# Mutating a minibinder against a hemerythrin-like protein

The target is a hemerythrin-like domain-containing protein from Rhodocyclales, possibly represented here by a single domain.

Target sequence: MAPGTRIAHHFELIAQLEQDHRDLLRIYSGLRRASDAGRMQEAGEQLETFRHALQGHLLKENVKLYVYLEHTLAADATSHELMHGFRHEMDRIGKAVMVFLDRYRDLAGHPEWKDDFARELDGIGKVLVERMRNEESNLYPLYGPP

Starting minibinder, 82 residues: SKLEEKRGKYSPEALKQAEELIYEIYEDVKKGKIDPSVILKYYKKMKEEKEGAPGPDRVNFEYYELNMITLDILIDYLESLQ

Here is the predicted structure of the unmutated complex.
């Protein structure tokens, strides 16, 4: 911990963020199964569950992970720029995901949306899986004790 | 609290996570593990960046609402210590 400029390291944070990723993928898979089976009331409920899980995950990253990395990587220009790239790209992906979630807010009342929803859900899933894999491989390892 | 005003809009789990995060920061400051003047500047910078989200994407503002409420609570606390 740097003298006079402390921000606490929490040794369990990365495990918690990785568990969030597993939870998000589990919810996504259930959402896909409900949609594929035509159970659109259940799909709409799972979509809301996914939105709340994503919001909580991103809150944890912003309040704990990125603040810590901004502080601890300030003198490591390469790692700091890498972390900034991840943050800005996740803000962009988060916006796209929320636009998708809002578009389909009343999915259960609109069975005619099923094919468009399935196509867009597949695209969102691919982007999120690639992103989570990248975070676990390249971003989260930057989080260590000072 | 500002978080209690959002019951019904957010899941109980999301609100609980926000409350636990806030409490954890309070404890770190009280125990001297966080310099409040240092972390305050990062939270203010983050809030400014999120409020500056692109204008045509108003949906994005709603996406950040829980984050903004959480940051506001933390900023108010940290400013009270200055």
């Amino acid at each position: 911990m740097a003298p006079g400029t402390r921000i606490a390291h929490h040794f369990e944070l990365i495990a918690q963020l990785e568990q969030d990723h597993r939870d998000l993928l589990r919810i996504y898979s259930g959402l896909r199964r409900a949609s594929d089976a035509g159970r659109m009331q259940e799909a709409g409920e799972q979509l809301e569950t996914f939105r709340h899980a994503l919001q909580g995950h991103l809150l944890k990253e912003n309040v704990k992970l990125y603040v810590y990395l901004e502080h601890t990587l300030a003198a490591d220009a390469t790692s700091h720029e890498l972390m900034h790239g991840f943050r800005h790209e996740m803000d962009r992906i988060g916006k796209a995901v929320m636009v998708f979630l809002d578009r389909y807010r009343d999915l259960a009342g609109h069975p005619e949306w099923k094919d468009d929803f399935a196509r867009e859900l597949d695209g969102i899933g691919k982007v999120l899986v690639e992103r989570m894999r990248n975070e676990e491989s390249n971003l989260y390892p930057l989080y260590g004790p000072p | 609290s500002k978080l209690e005003e959002k019951r019904g809009k957010y899941s109980p789990e999301a609100l609980k996570q926000a409350e636990e995060l806030i409490y954890e920061i309070y404890e770190d400051v009280k125990k001297g593990k966080i310099d409040p003047s240092v972390i305050l500047k990062y939270y203010k910078k983050m809030k400014e960046e999120k409020e500056g989200a692109p204008g045509p994407d108003r949906v994005n503002f709603e996406y950040y609402e829980l984050n903004m409420i959480t940051l506001d609570i933390l900023i108010d606390y940290l400013e009270s210590l200055q």

The target site is mostly helical. Nonpolar L58, L59, V63, V67 and M98 lie among charged residues such as K64, E70, R87 and D91, and a loop supplies R6, I7, A8 and H10. All structures and outcomes are computational predictions, with nothing measured experimentally. Each variant is built on the reference, the best design so far, which is initially the starting sequence. Mutations always refer to the binder.

## E24→K/V59→S/Y64→G/N67→H

In predicted binding, this variant is far inferior to the reference. Charge reversal at position 24 in helix 2 removes a salt bridge to target K64 and a hydrogen bond to target H10. In helix 4, S59 and H67 gain contacts, while G64 may weaken the helix. The individual effects cannot be separated.

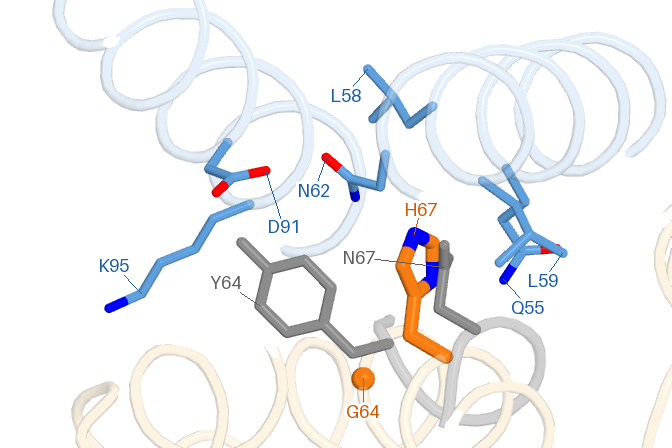
N67→H and Y64→G near target L59, N62, D91 and K95, with old side chains gray, new ones orange and target residues blue. These views use one predicted model apiece and draw its polar contacts as dashes; the discussion ignores those that don't recur across predictions.

## M46→R

With M46→R, binding is expected to decrease. In helix 3, methionine rests against target N62. Arginine hydrogen-bonds to that residue and pairs with target D91, but also approaches target R87, where repulsion may outweigh the gains.

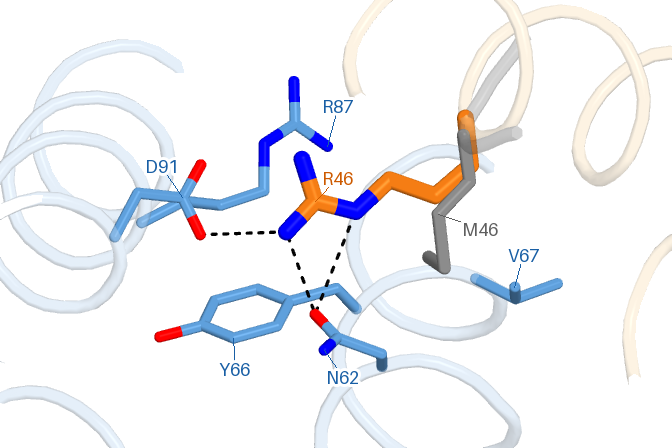
M46→R with target N62, R87 and D91.

## E24→H

The predicted consequence of E24→H is a loss of binding. Histidine gives up target H10 and replaces the salt bridge to target K64 with a hydrogen bond, suggesting that negative charge matters beside this lysine.

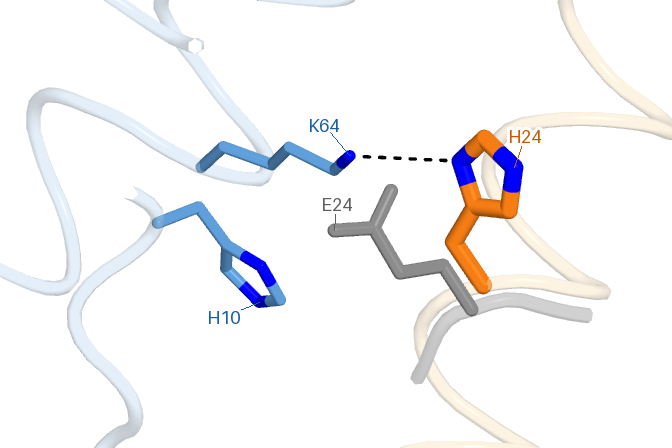
E24→H with target H10 and K64.

## I39→P

I39→P appears to leave modelled binding about unchanged. Isoleucine, early in helix 3, contacts target I7 and V67, whereas proline only grazes V67. New hydrogen bonds from binder D35 to the target loop's backbone may compensate.

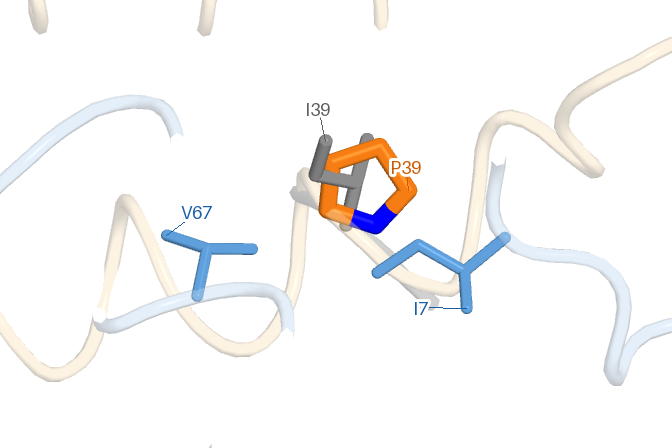
I39→P with target I7 and V67.

## D28→E/D35→E/V59→L/Y64→T

These mutations are predicted to make an inferior binder. The longer E28 in helix 2 loses the hydrogen bond to target H10, while loop residue E35 keeps its backbone bond to target R6. Binder L59 and T64 make no lasting contact. A poorer fit at target H10 is one possible cause.

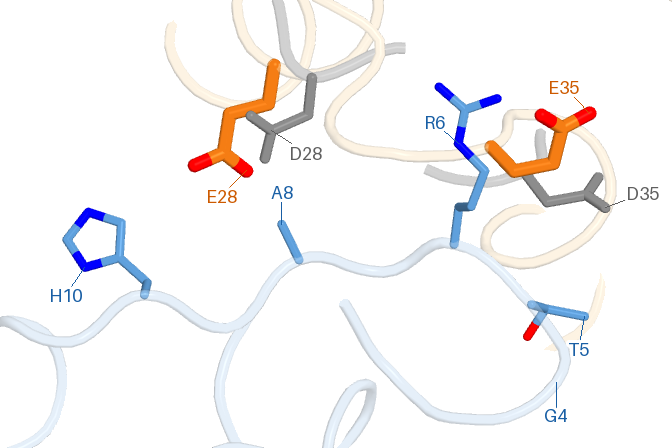
D35→E and D28→E with target R6, A8 and H10.

## K33→N/Y42→D/V59→P/F61→Y

Binding is expected to fall sharply with this variant. Y42 in helix 3 spans target I7, V67, E70 and H71, but aspartate retains only V67 and the hydrogen bond to H71. Nearby nonpolar contacts also disappear, and P59 may strain binder helix 4.

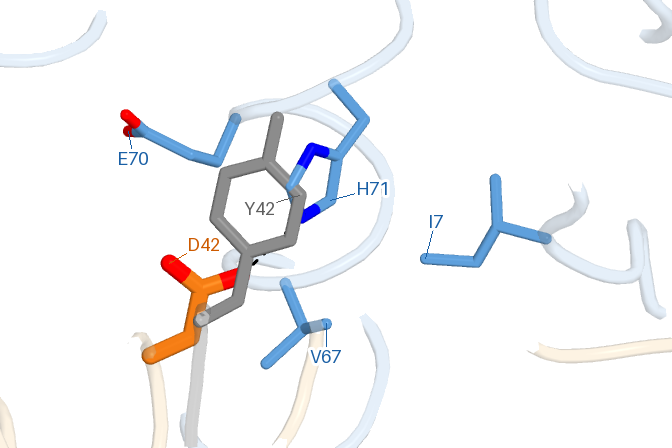
Y42→D with target I7, V67, E70 and H71.

## I39→W

For I39→W, the computed result is weaker binding. Tryptophan still reaches target I7 and V67, but binder V38 and Y42 both lose target I7. Since proline is tolerated here, the likely problem is bulk that displaces neighbors.

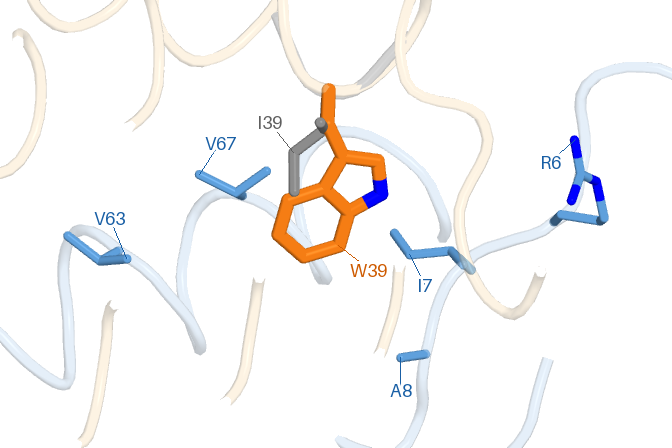
I39→W with target I7, V63 and V67.

## A18→G/D35→A/A53→F/L74→K

This combination appears to impair predicted binding severely, and no reliable bound arrangement emerges. In the reference, D35 bonds to target R6 through the backbone, and the other three residues only skim the target. Glycine in helix 2 and a charge replacing leucine in helix 4 could disturb the binder's fold.

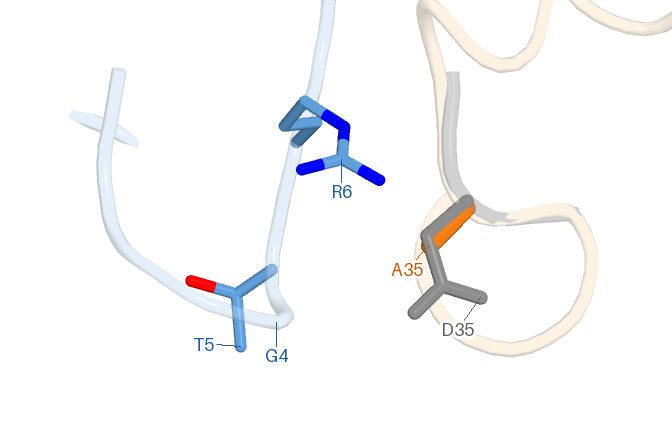
D35→A, laid onto the reference pose, with target G4, T5 and R6.

## K33→N/V38→D/Y42→F/Y63→I

In modelled binding, this variant falls below the reference. N33 loses the backbone bond to target A8, D38 gives up target T5 and I7, and F42 lacks the hydroxyl to bond with target H71. In helix 4, I63 finds new contacts at target L54 and Q55, apparently without making up the difference.

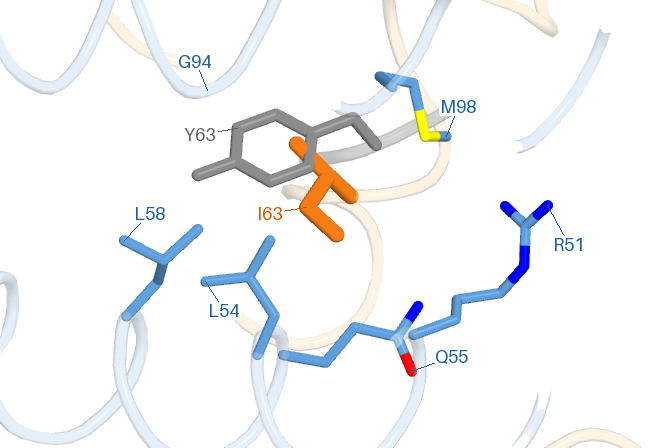
Y63→I with target L54, Q55, L58 and M98.

## E24→D/K33→I/N67→Y/L74→P

A large decrease in binding is expected here. D24 retains the salt bridge to target K64 and Y67 the hydrogen bond to target N62, but the binder shifts and loses backbone bonds to the target loop. Proline within helix 4 or bulk at position 67 may contribute.

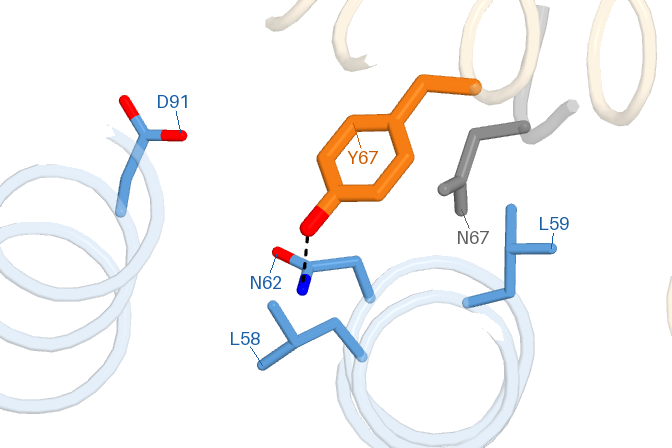
N67→Y with target L58, L59, N62 and D91.

## I25→V

I25→V brings a predicted gain in binding and is carried forward in the new reference. Neither side chain at this helix 2 position holds a target contact. Elsewhere, binder Q17 gains a hydrogen bond to target K60 and binder L71 meets target V63, while some contacts with the target loop vanish. The effect is presumably indirect, perhaps through helix packing.

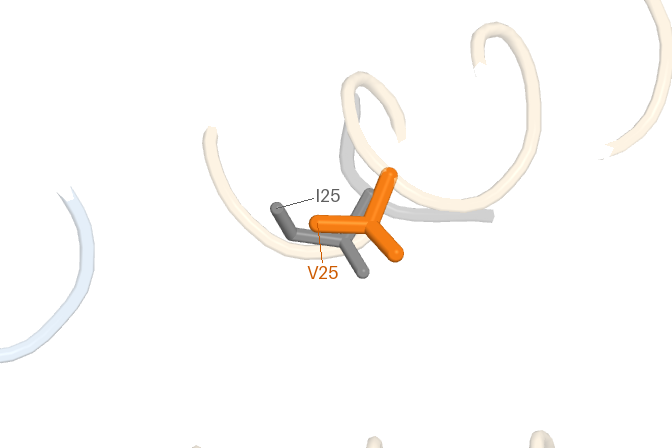
I25→V, with no target residue near enough to draw.

## M46→R with V25 in place

M46→R is predicted to make the binder inferior to this reference too. Arginine again adds bonds to target N62 and D91 while crowding the like-charged target R87, and binder L71 loses target V63.

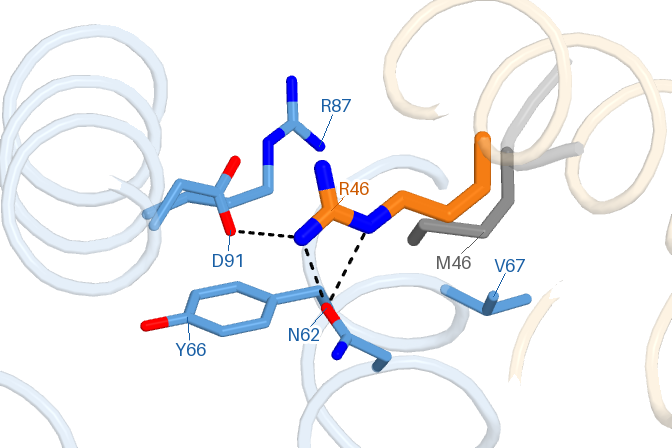
M46→R with target N62, Y66, R87 and D91.

## E20→Q

With E20→Q, binding is expected to weaken. Neither residue at this helix 2 position engages the target consistently, so the contacts do not explain the cost of removing the charge.

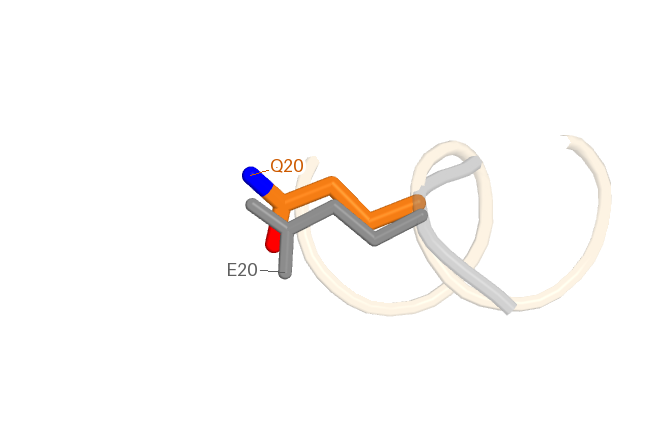
E20→Q, with no target residue close enough to show.

## A14→N/I34→L/Y42→E/Y43→D

The computed outcome is a gain in binding, and all four mutations join V25 in the reference. The binder settles into a shifted position. N14 in helix 2 hydrogen-bonds to the backbone of target H52, a residue alanine only brushes. Loop residue 34 moves from target I7 and A8 to V67, Y68 and H71, a surface suited to leucine.

In helix 3, E42 trades target E70 and H71 for a salt bridge with target R87, and D43 gives up tyrosine's contacts with target V63 and V67. Binder E49 and K50 lose their salt bridges. No single mutation can take the credit.

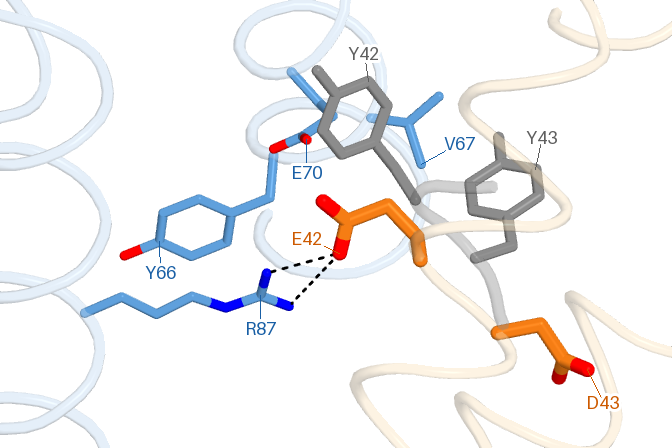
Y42→E and Y43→D with target V67, E70 and R87, the old binder laid onto the new pose.

## N67→L

In predicted binding, N67→L is far inferior to the reference. Both side chains touch target L59 and N62, so local contacts do not explain the drop, though binder Q17 loses its bond to target G56. A polar amide may suit the neighborhood of target N62 better than leucine does.

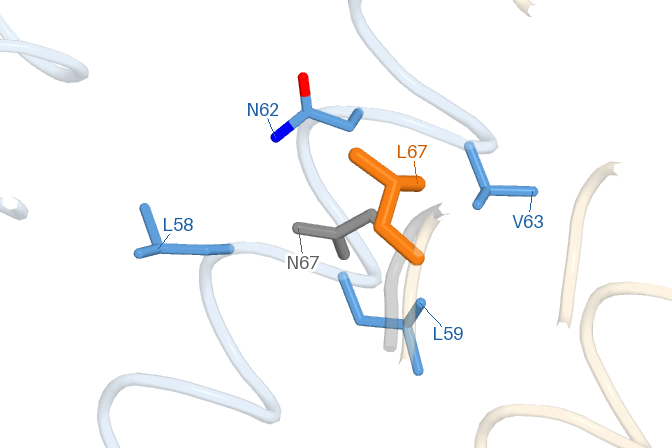
N67→L with target L58, L59, N62 and V63.

## L21→E/K41→R/K45→Y/Y63→W

Binding is expected to drop steeply, and the variant cannot be placed on the target with confidence. In the reference, L21 in helix 2 lies against target L59, V63 and K64, while K41 and K45 in helix 3 engage target E70 and H84, respectively. Binder Y63 hydrogen-bonds to target D91. Burying a charge at 21 and enlarging residue 63 are both plausible causes.

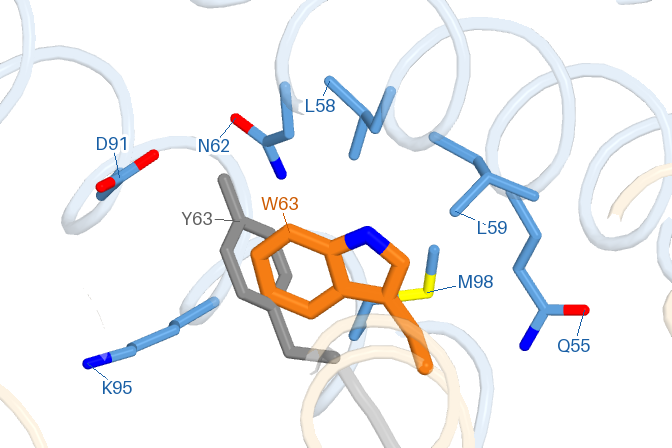
Y63→W with target L58, D91, K95 and M98.

## Q17→F/L34→V/V59→M/L71→Y

The modelled consequence is a large loss of binding. F17 in helix 2 cannot reproduce glutamine's hydrogen bonds to target G56 and K60, and the shorter V34 keeps only target Y68. Binder M59 leaves target M98 and V99, and binder Y71 scarcely reaches target V63. The whole binder shifts, further obscuring individual effects.

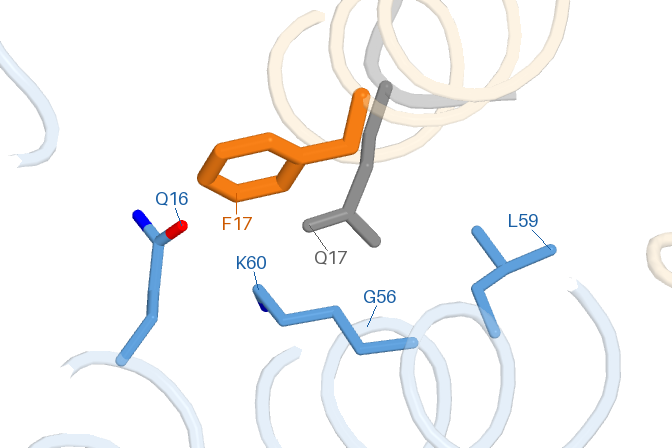
Q17→F with target G56, L59 and K60.

## M46→R with E42 in place

M46→R again appears to impair predicted binding. Methionine's contact with target N62 is lost, and arginine sits beside target R87 without a salt bridge. This proximity recurs in every background tried, supporting repulsion as the explanation.

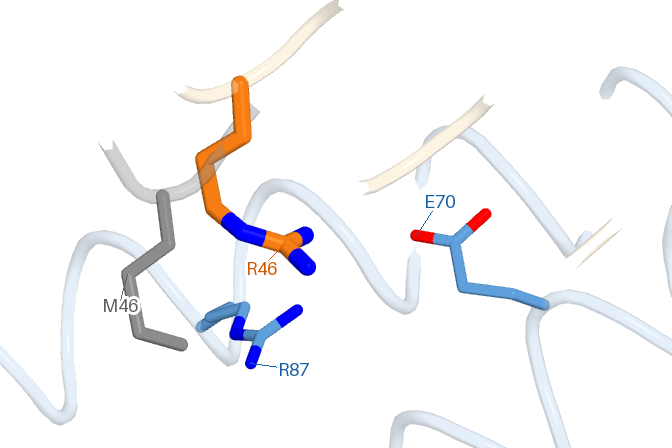
M46→R with target E70 and R87, the old binder laid onto the new pose.

## V59→A

V59→A is predicted to bind about on par with the reference and is not kept. Alanine still touches target M98 and V99 but no longer D102, suggesting that valine's extra bulk adds little.

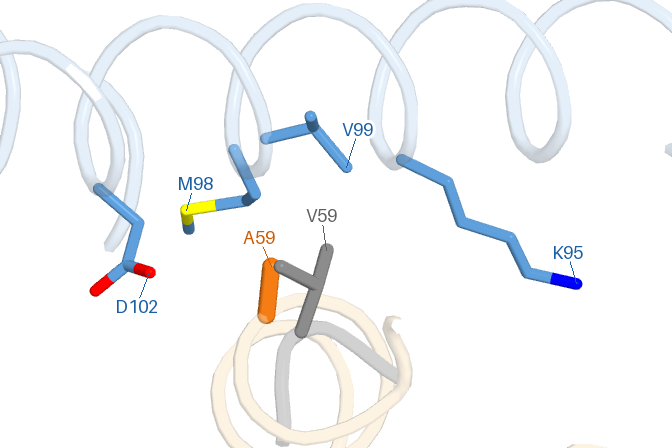
V59→A with target M98, V99 and D102.

## The resulting design and what the target favors

The best design carries A14→N/I25→V/I34→L/Y42→E/Y43→D. It is predicted to bind better than the start, with a confidently modelled interface.

Final sequence: SKLEEKRGKYSPENLKQAEELIYEVYEDVKKGKLDPSVILKEDKKMKEEKEGAPGPDRVNFEYYELNMITLDILIDYLESLQ

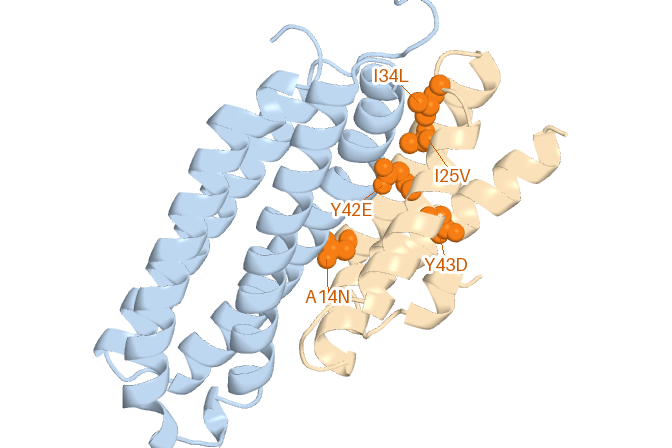
The final complex, with the target pale blue, the binder pale orange and side chains that differ from the start as orange spheres.

The predictions favor covering the nonpolar target L59 and V63 patch with binder L21, L66, T70 and L71. Leucine at binder position 34 fits target V67, Y68 and H71, and tyrosine at 63 combines packing against target L58 and M98 with a hydrogen bond to D91. Away from direct contact, valine is preferred to isoleucine at 25, and glutamate to glutamine at 20.

Around this center, the models favor matched polar partners: binder N14 and Q17 for the target backbone, D28 for target H10 and Y68, acidic E24 and E42 for target K64 and R87, and K41 for target E70. Several of these preferences rest on contacts or combined mutations, while single mutations support glutamate at 24, methionine at 46 and asparagine at 67.

Binder position 59 tolerates alanine, and position 39 tolerates proline in the starting design. The predictions argue against tryptophan at 39, leucine at 67, loss of the charge at 24 and, most consistently, arginine at 46 beside target R87.